The target is an SCP domain-containing protein from Salix viminalis.

Target sequence: MRWSSTVAAFARNYTNGLRRRCRMVHSSGPYGENLAWGSADLAGTAAVKMWVDEWRYYDYDSNSCAGGECMHYTQVVWRKSVRLGCAKVRCNNGGTIISCNYDPPGNIKGERPYEFKSSS

Starting design, a 63-residue minibinder: MTKSEKKILELINMFKAYARPNGTAITVEEIFKRAIKEMGEPAKDLVTSLELIKEGKLKVEIV

This is the structural model for those sequences.
């Protein structure tokens, strides 16, 4: 995956609009979107860990979530998403919002994030 | 790109490169440990955030 200044500018512009209320609201834009919130400063890489930790709920064989949400993880590892743009903003109340946007968007119904074959 | 943005990109690319199907749960945790080791000094902010979360000093949520 490569960084996209266009996707990042979208993420920055959108999250700047969230600073006042500091509430996670999805943008409904043209990208896949992961959001994270912290009550104080939160590292962007910690947000990635929080998203990826959903791996434990993803079942590859059924391509479904079991026991919890998993779609933040599946978006992070979505092979067909090739452009990334993220933004981190500090809210007026001292909290943090982190957004990562993915182009093309992942989590397409009926598709797996990756394909694994046991053939050598 | 800022240094923070570069770290985020590098971490995501490591998870994408090493992601494996069910029954590889240990592999995901091992990928994360390898990513921290490879990042070195830049991982300090990550470790600080994780420690504050564990101590209950930083509340977090995802959607």
């Amino acid at each position: 995956m490569r960084w996209s200044s266009t996707v990042a500018a979208f993420a920055r512009n959108y999250t700047n609009g969230l600073r006042r209320r500091c509430r996670m609201v999805h943008s409904s834009g043209p990208y896949g979107e992961n959001l994270a919130w912290g009550s104080a400063d939160l590292a962007g890489t910690a947000a990635v860990k929080m998203w990826v930790d959903e791996w434990r709920y993803y079942d590859y064989d059924s391509n479904s979530c079991a026991g919890g949400e998993c779609m933040h993880y599946t978006q992070v590892v979505w092979r067909k998403s090739v452009r990334l743009g993220c933004a981190k903003v500090r809210c007026n109340n001292g909290g943090t919002i982190i957004s990562c946007n993915y182009d093309p968007p992942g989590n397409i119904k009926g598709e797996r994030p990756y394909e694994f074959k046991s053939s050598s | 790109m800022t240094k923070s943005e570069k770290k985020i990109l590098e971490l995501i690319n490591m998870f994408k490169a090493y992601a494996r199907p069910n029954g590889t749960a240990i592999t995901v945790e091992e990928i994360f440990k390898r990513a921290i080791k490879e990042m070195g000094e830049p991982a300090k902010d990550l470790v600080t955030s994780l420690e504050l979360i564990k101590e209950g000093k930083l509340k977090v949520e995802i959607v």

All structures and effects on binding described here are computed predictions, not measurements.

## Design 1: positions 12, 45, 46 and 63

It would seem that I12→K/D45→L/L46→M/V63→I leaves predicted affinity far below that of the starting design, which remains the current lead. The variant cannot be placed reliably on the target, so its contacts are unknown. In the lead, I12 on the binder's first helix sits among target M1, V48, V76 and L84. A charge in that nonpolar patch is a plausible cause, though the four changes cannot be separated.

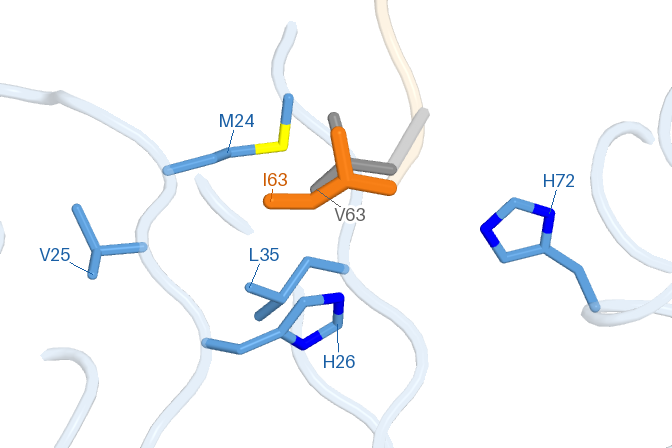
V63→I, with the old side chain in gray, the new one in orange and target M24, H26, L35 and H72 in blue. Only one of the repeated predictions is pictured each time, with dashes for its possible hydrogen bonds; the description keeps to bonds found in a majority of the models.

## Design 2: positions 12, 22, 59 and 61

After I12→K/N22→D/K59→I/E61→T, the binder is predicted to bind much more loosely. K12 finds no stable partner and the binder shifts, separating its M1 and E5 from target W3 and its I8 from target G44. Loop residue 22 stays peripheral, while I59 and T61 keep their backbone hydrogen bonds to target S39 and W37. I12→K is the only change shared with design 1, strengthening the suspicion that this position needs a hydrophobic side chain.

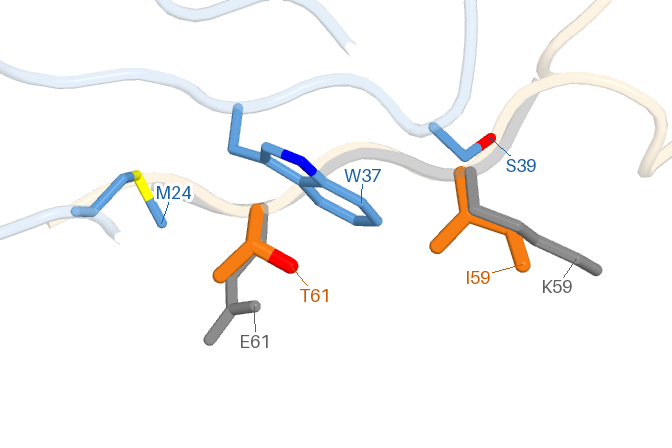
K59→I and E61→T beside target M24, W37 and S39.

## Design 3: positions 7, 11, 16 and 61

As for K7→R/L11→Y/K16→R/E61→M, the binder is expected to bind about as well as before, and the lead is unchanged. On the first helix, R7 still only grazes target T45, and Y11 keeps target T45 but loses V48. R16 trades contact with target V77 for extra hydrogen bonds to the target backbone at V76 and R79. M61 keeps the glutamate's contacts. The added bonds bring no evident net benefit in this combination.

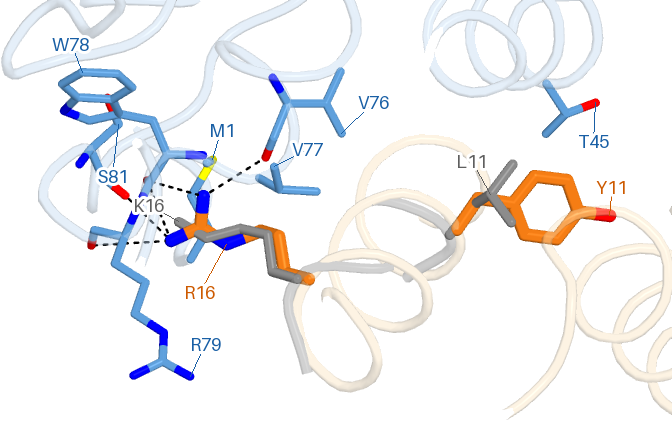
K16→R and L11→Y with target M1, T45, V76 to R79 and S81.

## Design 4: positions 9 and 16

The L9→K/K16→M variant is predicted to be less able to bind the target. In the current lead, L9 rests against target W3 and L84, while K16 touches target M1 and V77 and hydrogen-bonds to the backbone of W78 and S81. Neither replacement holds a lasting contact. Both could contribute to the loss, since lysine suits a nonpolar surface poorly and methionine's side chain cannot donate hydrogen bonds.

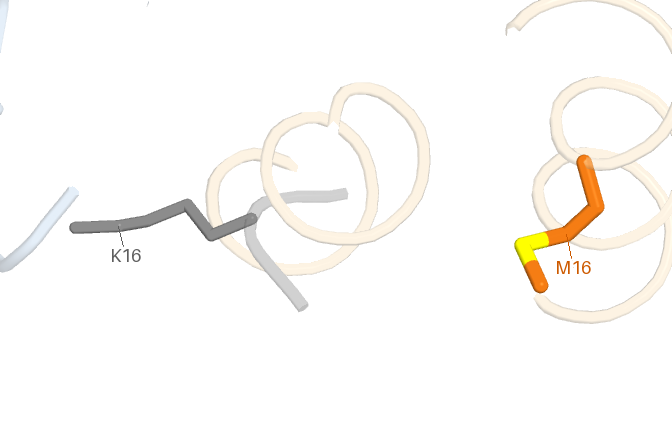
K16→M, with the old binder laid onto the new pose and no target residue near enough to draw.

## Design 5: positions 50, 59, 60 and 62

From what the model says, L50→F/K59→E/V60→Y/I62→V likely diminishes binding. F50, on the third helix, adds target A46 and M50 to its contact with K49, but Y60, on the binder's terminal strand, loses target L42. E59 and V62 keep their predecessors' partners. The two aromatic rings may fit less well than the aliphatic side chains they replace, although neither is tested alone.

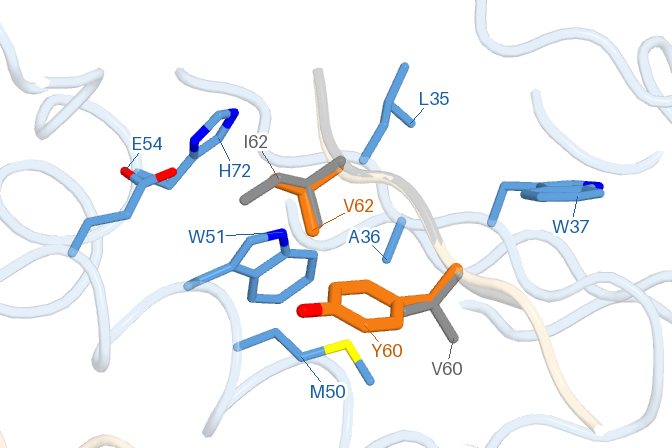
I62→V and V60→Y near target A36, M50, W51 and H72.

## Design 6: positions 15 and 62

In the modelled complex, the F15→Y/I62→V variant binds about as favorably as the current lead and is not carried forward. Y15 covers target V48 and V52 as the phenylalanine does, suggesting room for a hydroxyl. The shorter V62 loses target M50 but retains A36, W51 and H72. Both conservative changes appear tolerated, making I62→V a less likely cause of the decline in design 5.

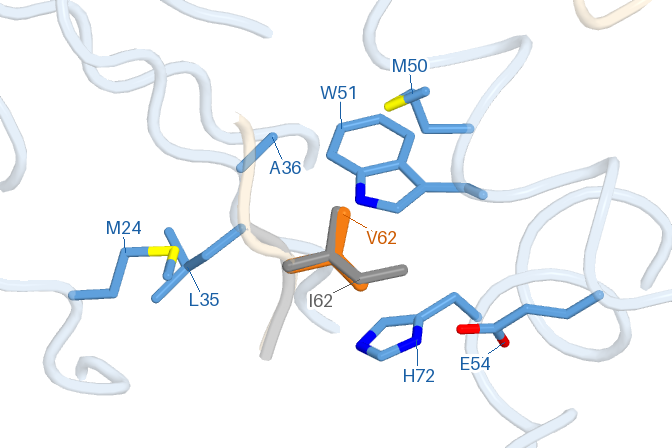
I62→V among target A36, M50, W51 and H72.

## Design 7: positions 21 and 59

P21→L/K59→N would seem to leave predicted affinity where it was, so the lead stands. Binder P21 lies in a loop against target Y60, Y114 and F116. Leucine gives up all three, while neighboring binder R20 loses target F116 and picks up R79 and a backbone hydrogen bond with K117, perhaps in compensation. N59 preserves the bonds to target S39, which use the binder's backbone and need no lysine.

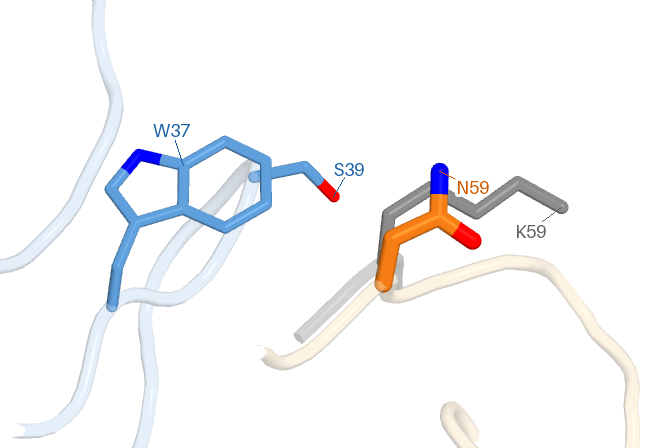
K59→N beside target W37 and S39.

## Design 8: positions 8, 45, 50 and 59

After I8→E/D45→S/L50→A/K59→N, the binder is expected to bind far more loosely. E8 brings a carboxylate against target G44 and T45 in place of a nonpolar group, and A50 no longer reaches target K49. S45 stays marginal, and N59 behaves as in design 7. Lost hydrophobic packing at binder position 8, 50 or both is the likeliest explanation.

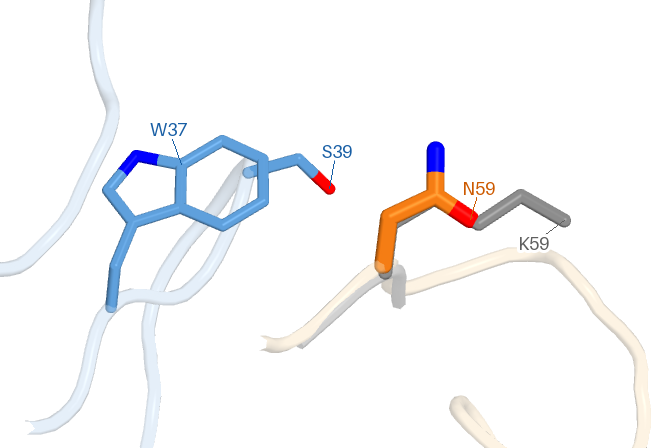
K59→N with target W37 and S39.

## Design 9: positions 16 and 49

With K16→R/S49→V, the binder ends up with worse predicted binding. R16 makes the same contacts as in design 3. On the third helix, S49 hydrogen-bonds to the backbone of target A43, whereas valine has no hydroxyl and instead touches target L42 and A46. Since R16 appears tolerated in design 3, the lost serine bond is the stronger suspect.

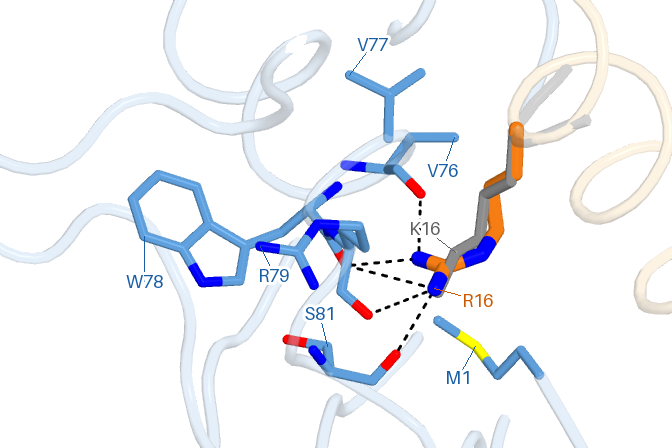
K16→R beside target M1, V76 to R79 and S81.

## Design 10: positions 45 and 61

The D45→M/E61→F variant is predicted to be about as able to bind as the current lead, which is retained. M45 only brushes target A43 and K88. F61 touches target M24 and pairs with the backbone of W37, just as glutamate does. Extra hydrophobic surface seems to find little to bury at these positions.

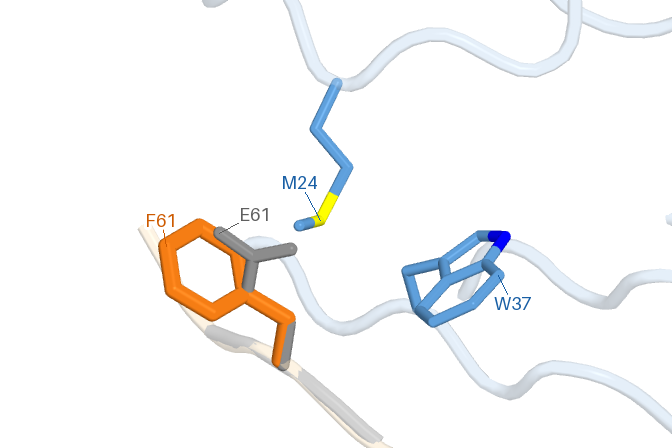
E61→F next to target M24 and W37.

## Design 11: positions 11, 15, 46 and 63

According to the model, L11→M/F15→M/L46→I/V63→L likely has little effect on binding, and the lead stays. M11 and I46 keep their predecessors' contacts around target T45. M15 holds target V52 but loses V48, and L63 keeps its packing but drops a hydrogen bond to target H26. These sites appear to accept one hydrophobic side chain for another.

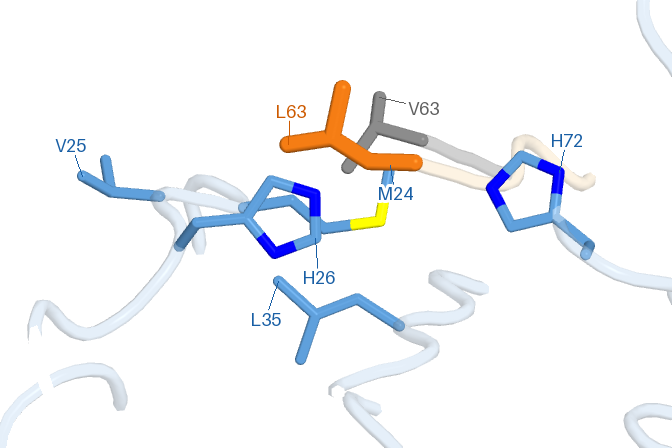
V63→L with target M24, H26, L35 and H72.

## Design 12: positions 5 and 16

In the computed complex, the E5→Q/K16→E variant binds less favorably than the current lead. Q5 stays on target W3 but loses the salt bridge to R12. E16 hydrogen-bonds to the backbone of target M1 and gives up V77, W78 and S81. A carboxylate cannot donate to backbone carbonyls as lysine can, so this result, like design 4, is consistent with a need for a donor at binder position 16.

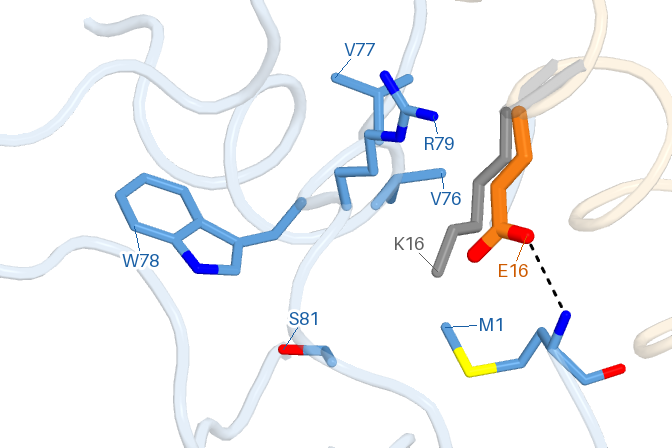
K16→E near target M1, V77, W78 and S81.

## Design 13: positions 9, 11, 16 and 20

It would seem that L9→F/L11→P/K16→R/R20→H leaves predicted affinity much lower. F9 keeps target W3 and L84 and adds R2, and R16 still bonds to the target backbone. However, P11 loses target V48, and H20 loses target Y114 and F116. Proline lacks the amide hydrogen a helix relies on, so distortion of the first helix may matter more than any single contact.

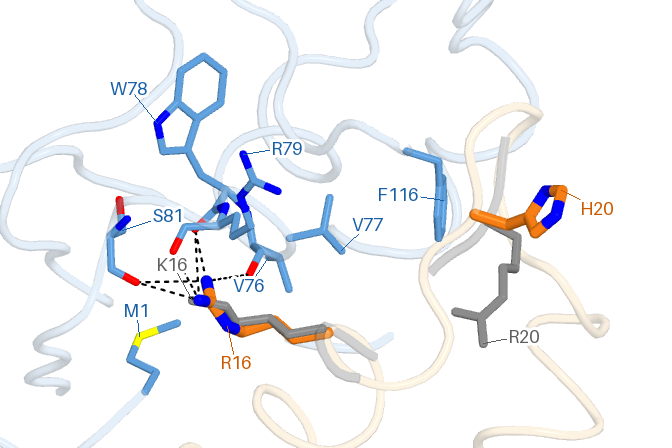
K16→R and R20→H with target M1, V76 to R79, S81 and F116.

## Design 14: positions 39 and 61

After M39→Q/E61→K, the binder is predicted to bind tighter, and this design becomes the current lead. The contacts do not explain the gain. Q39 loses a faint touch on target T45, and K61 keeps the contact with target M24 and the backbone bond with W37. Reversing the charge on the strand may improve longer-range electrostatics, but neither change can be credited alone.

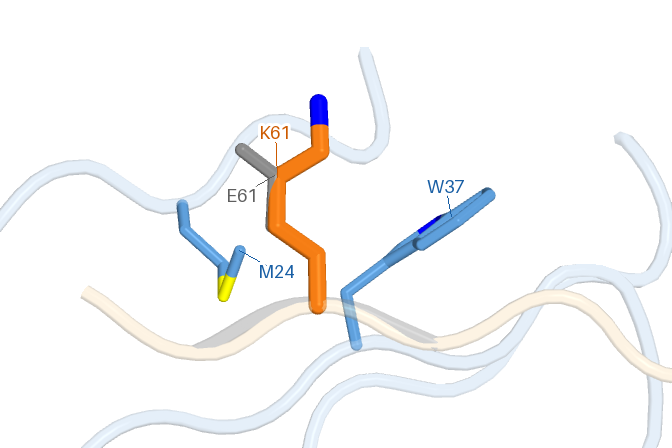
E61→K beside target M24 and W37.

## Design 15: positions 49 and 59

As for S49→L/K59→Y, the binder is expected to bind far worse than the new lead. L49 touches target A43 but no longer hydrogen-bonds to it. Y59 keeps the backbone bonds to target S39, while nearby binder K61 moves from target M24 to W37. Together with design 9, this suggests that position 49 favors a small hydrogen-bonding residue, though the tyrosine may also contribute.

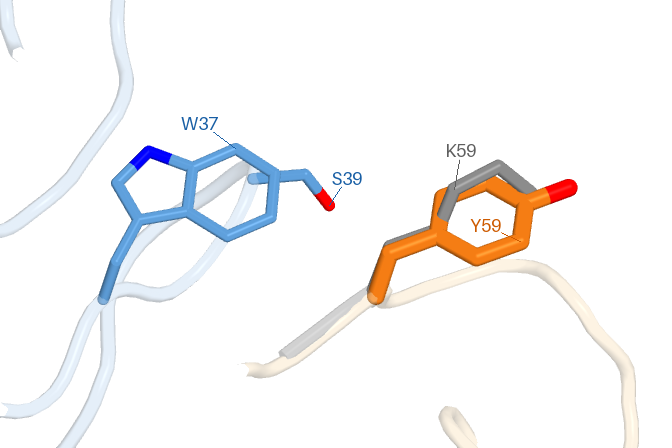
K59→Y next to target W37 and S39.

## Design 16: positions 3, 7, 36 and 45

The K3→E/K7→M/I36→K/D45→E variant is predicted to be better able to bind and becomes the current lead, retaining Q39 and K61. The changed sites offer little explanation: E3 and K36 have no stable target partner, M7 meets target T45 as lysine does in the previous lead, and E45 only skims target A43. Elsewhere, binder I8, L58 and K59 gain contacts with target T45, L42 and S39, respectively, so the combination may help the binder settle more closely.

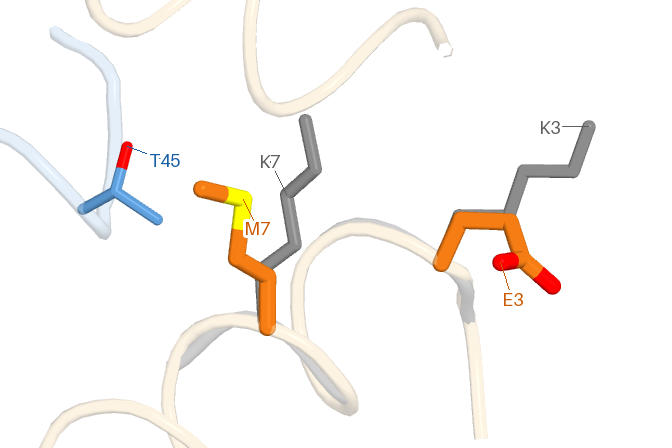
K7→M and K3→E with target T45.

## Design 17: positions 1, 5, 8 and 59

From what the model says, M1→A/E5→V/I8→Y/K59→Q likely diminishes binding sharply. A1 loses target W3, while V5 and Q59 preserve the existing contacts. Y8 leaves target T45 and reaches W3 and C86, and binder L9 and I12 lose target L84 and V48, respectively. The bulky ring may be prying its neighbors on the helix away from the surface.

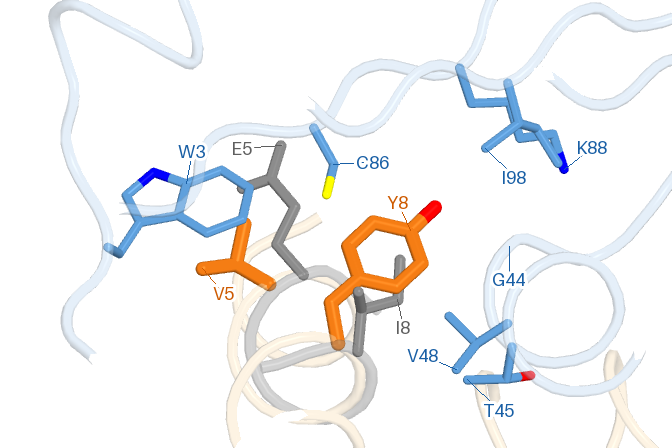
I8→Y and E5→V near target W3, G44, V48 and C86.

## Design 18: positions 5, 7, 8 and 12

In the modelled complex, the E5→K/M7→E/I8→V/I12→L variant binds less favorably than the current lead. K5, E7 and L12 keep their predecessors' partners, but the shorter V8 loses target V48, and binder M1 leaves target W3. Looser packing along the first helix could be responsible, as could the altered charges.

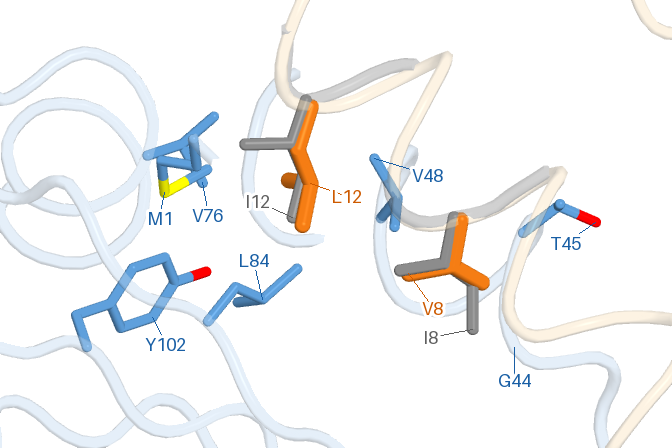
I12→L and I8→V among target M1, G44, T45, V48, V76 and L84.

## Design 19: positions 16, 17, 28 and 32

K16→R/A17→S/V28→K/F32→Y would seem to leave predicted affinity far lower. R16 makes its familiar bonds to the target backbone, and S17 has no stable partner. On the second helix, K28 gains a salt bridge to target D53 but loses V52, and Y32 loses target V48. The salt bridge probably fails to repay the lost nonpolar packing, though no change is isolated.

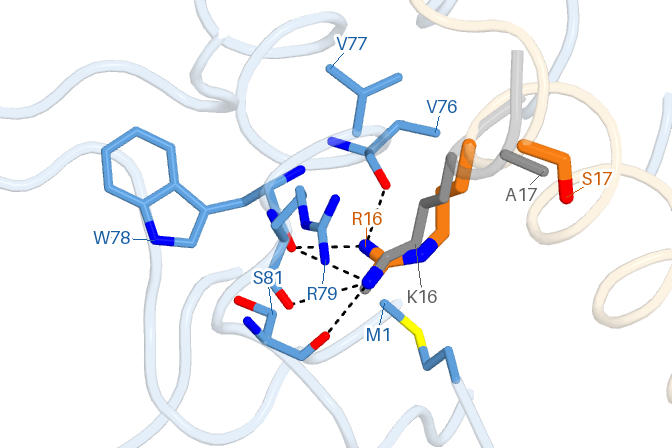
K16→R and A17→S with target M1, V76 to R79 and S81.

## The final design

Design 16 is the best overall, with much better predicted binding than the start and a confidently modelled interface. It carries K3→E/K7→M/I36→K/M39→Q/D45→E/E61→K.

Final sequence: MTESEKMILELINMFKAYARPNGTAITVEEIFKRAKKEQGEPAKELVTSLELIKEGKLKVKIV

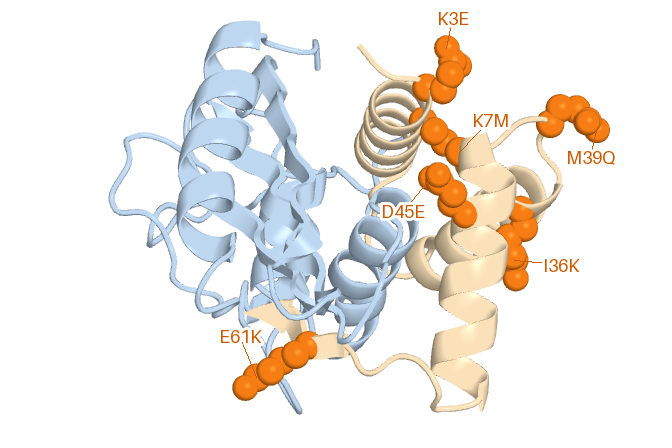
The final complex, with the target in pale blue, the binder in pale orange and side chains that differ from the start as orange spheres.

## What the target wants

Every design combines changes, so preferences at single positions are inferences. The predictions favor a first helix with aliphatic I8, L9 and I12 against the target patch formed by M1, W3, V48, V76 and L84. Binder position 16 appears to need a hydrogen-bond donor for the target backbone at W78 and S81, with arginine showing no advantage over lysine. On the other helices, the predictions favor nonpolar V28, F32 and L50 against target V48, K49, V52 and W55, and a serine at 49 bonded to target A43.

At the binder's C-terminus, positions 59 and 61 pair with target S39 and W37 through backbone bonds that survive varied side chains. Aliphatic V60, I62 and V63 supply packing against target residues including L35, L42, M50 and W51. Conservative swaps appear tolerated at binder positions 11, 15, 46, 62 and 63.

The predictions argue against charge at binder positions 8, 9, 12 and 28, aromatic bulk at 8, 50 and 60, proline within the first helix, methionine or glutamate at 16, and hydrophobic replacements for S49. They favor keeping the central contacts intact and adjusting the rim and exposed surface, where both predicted gains arise.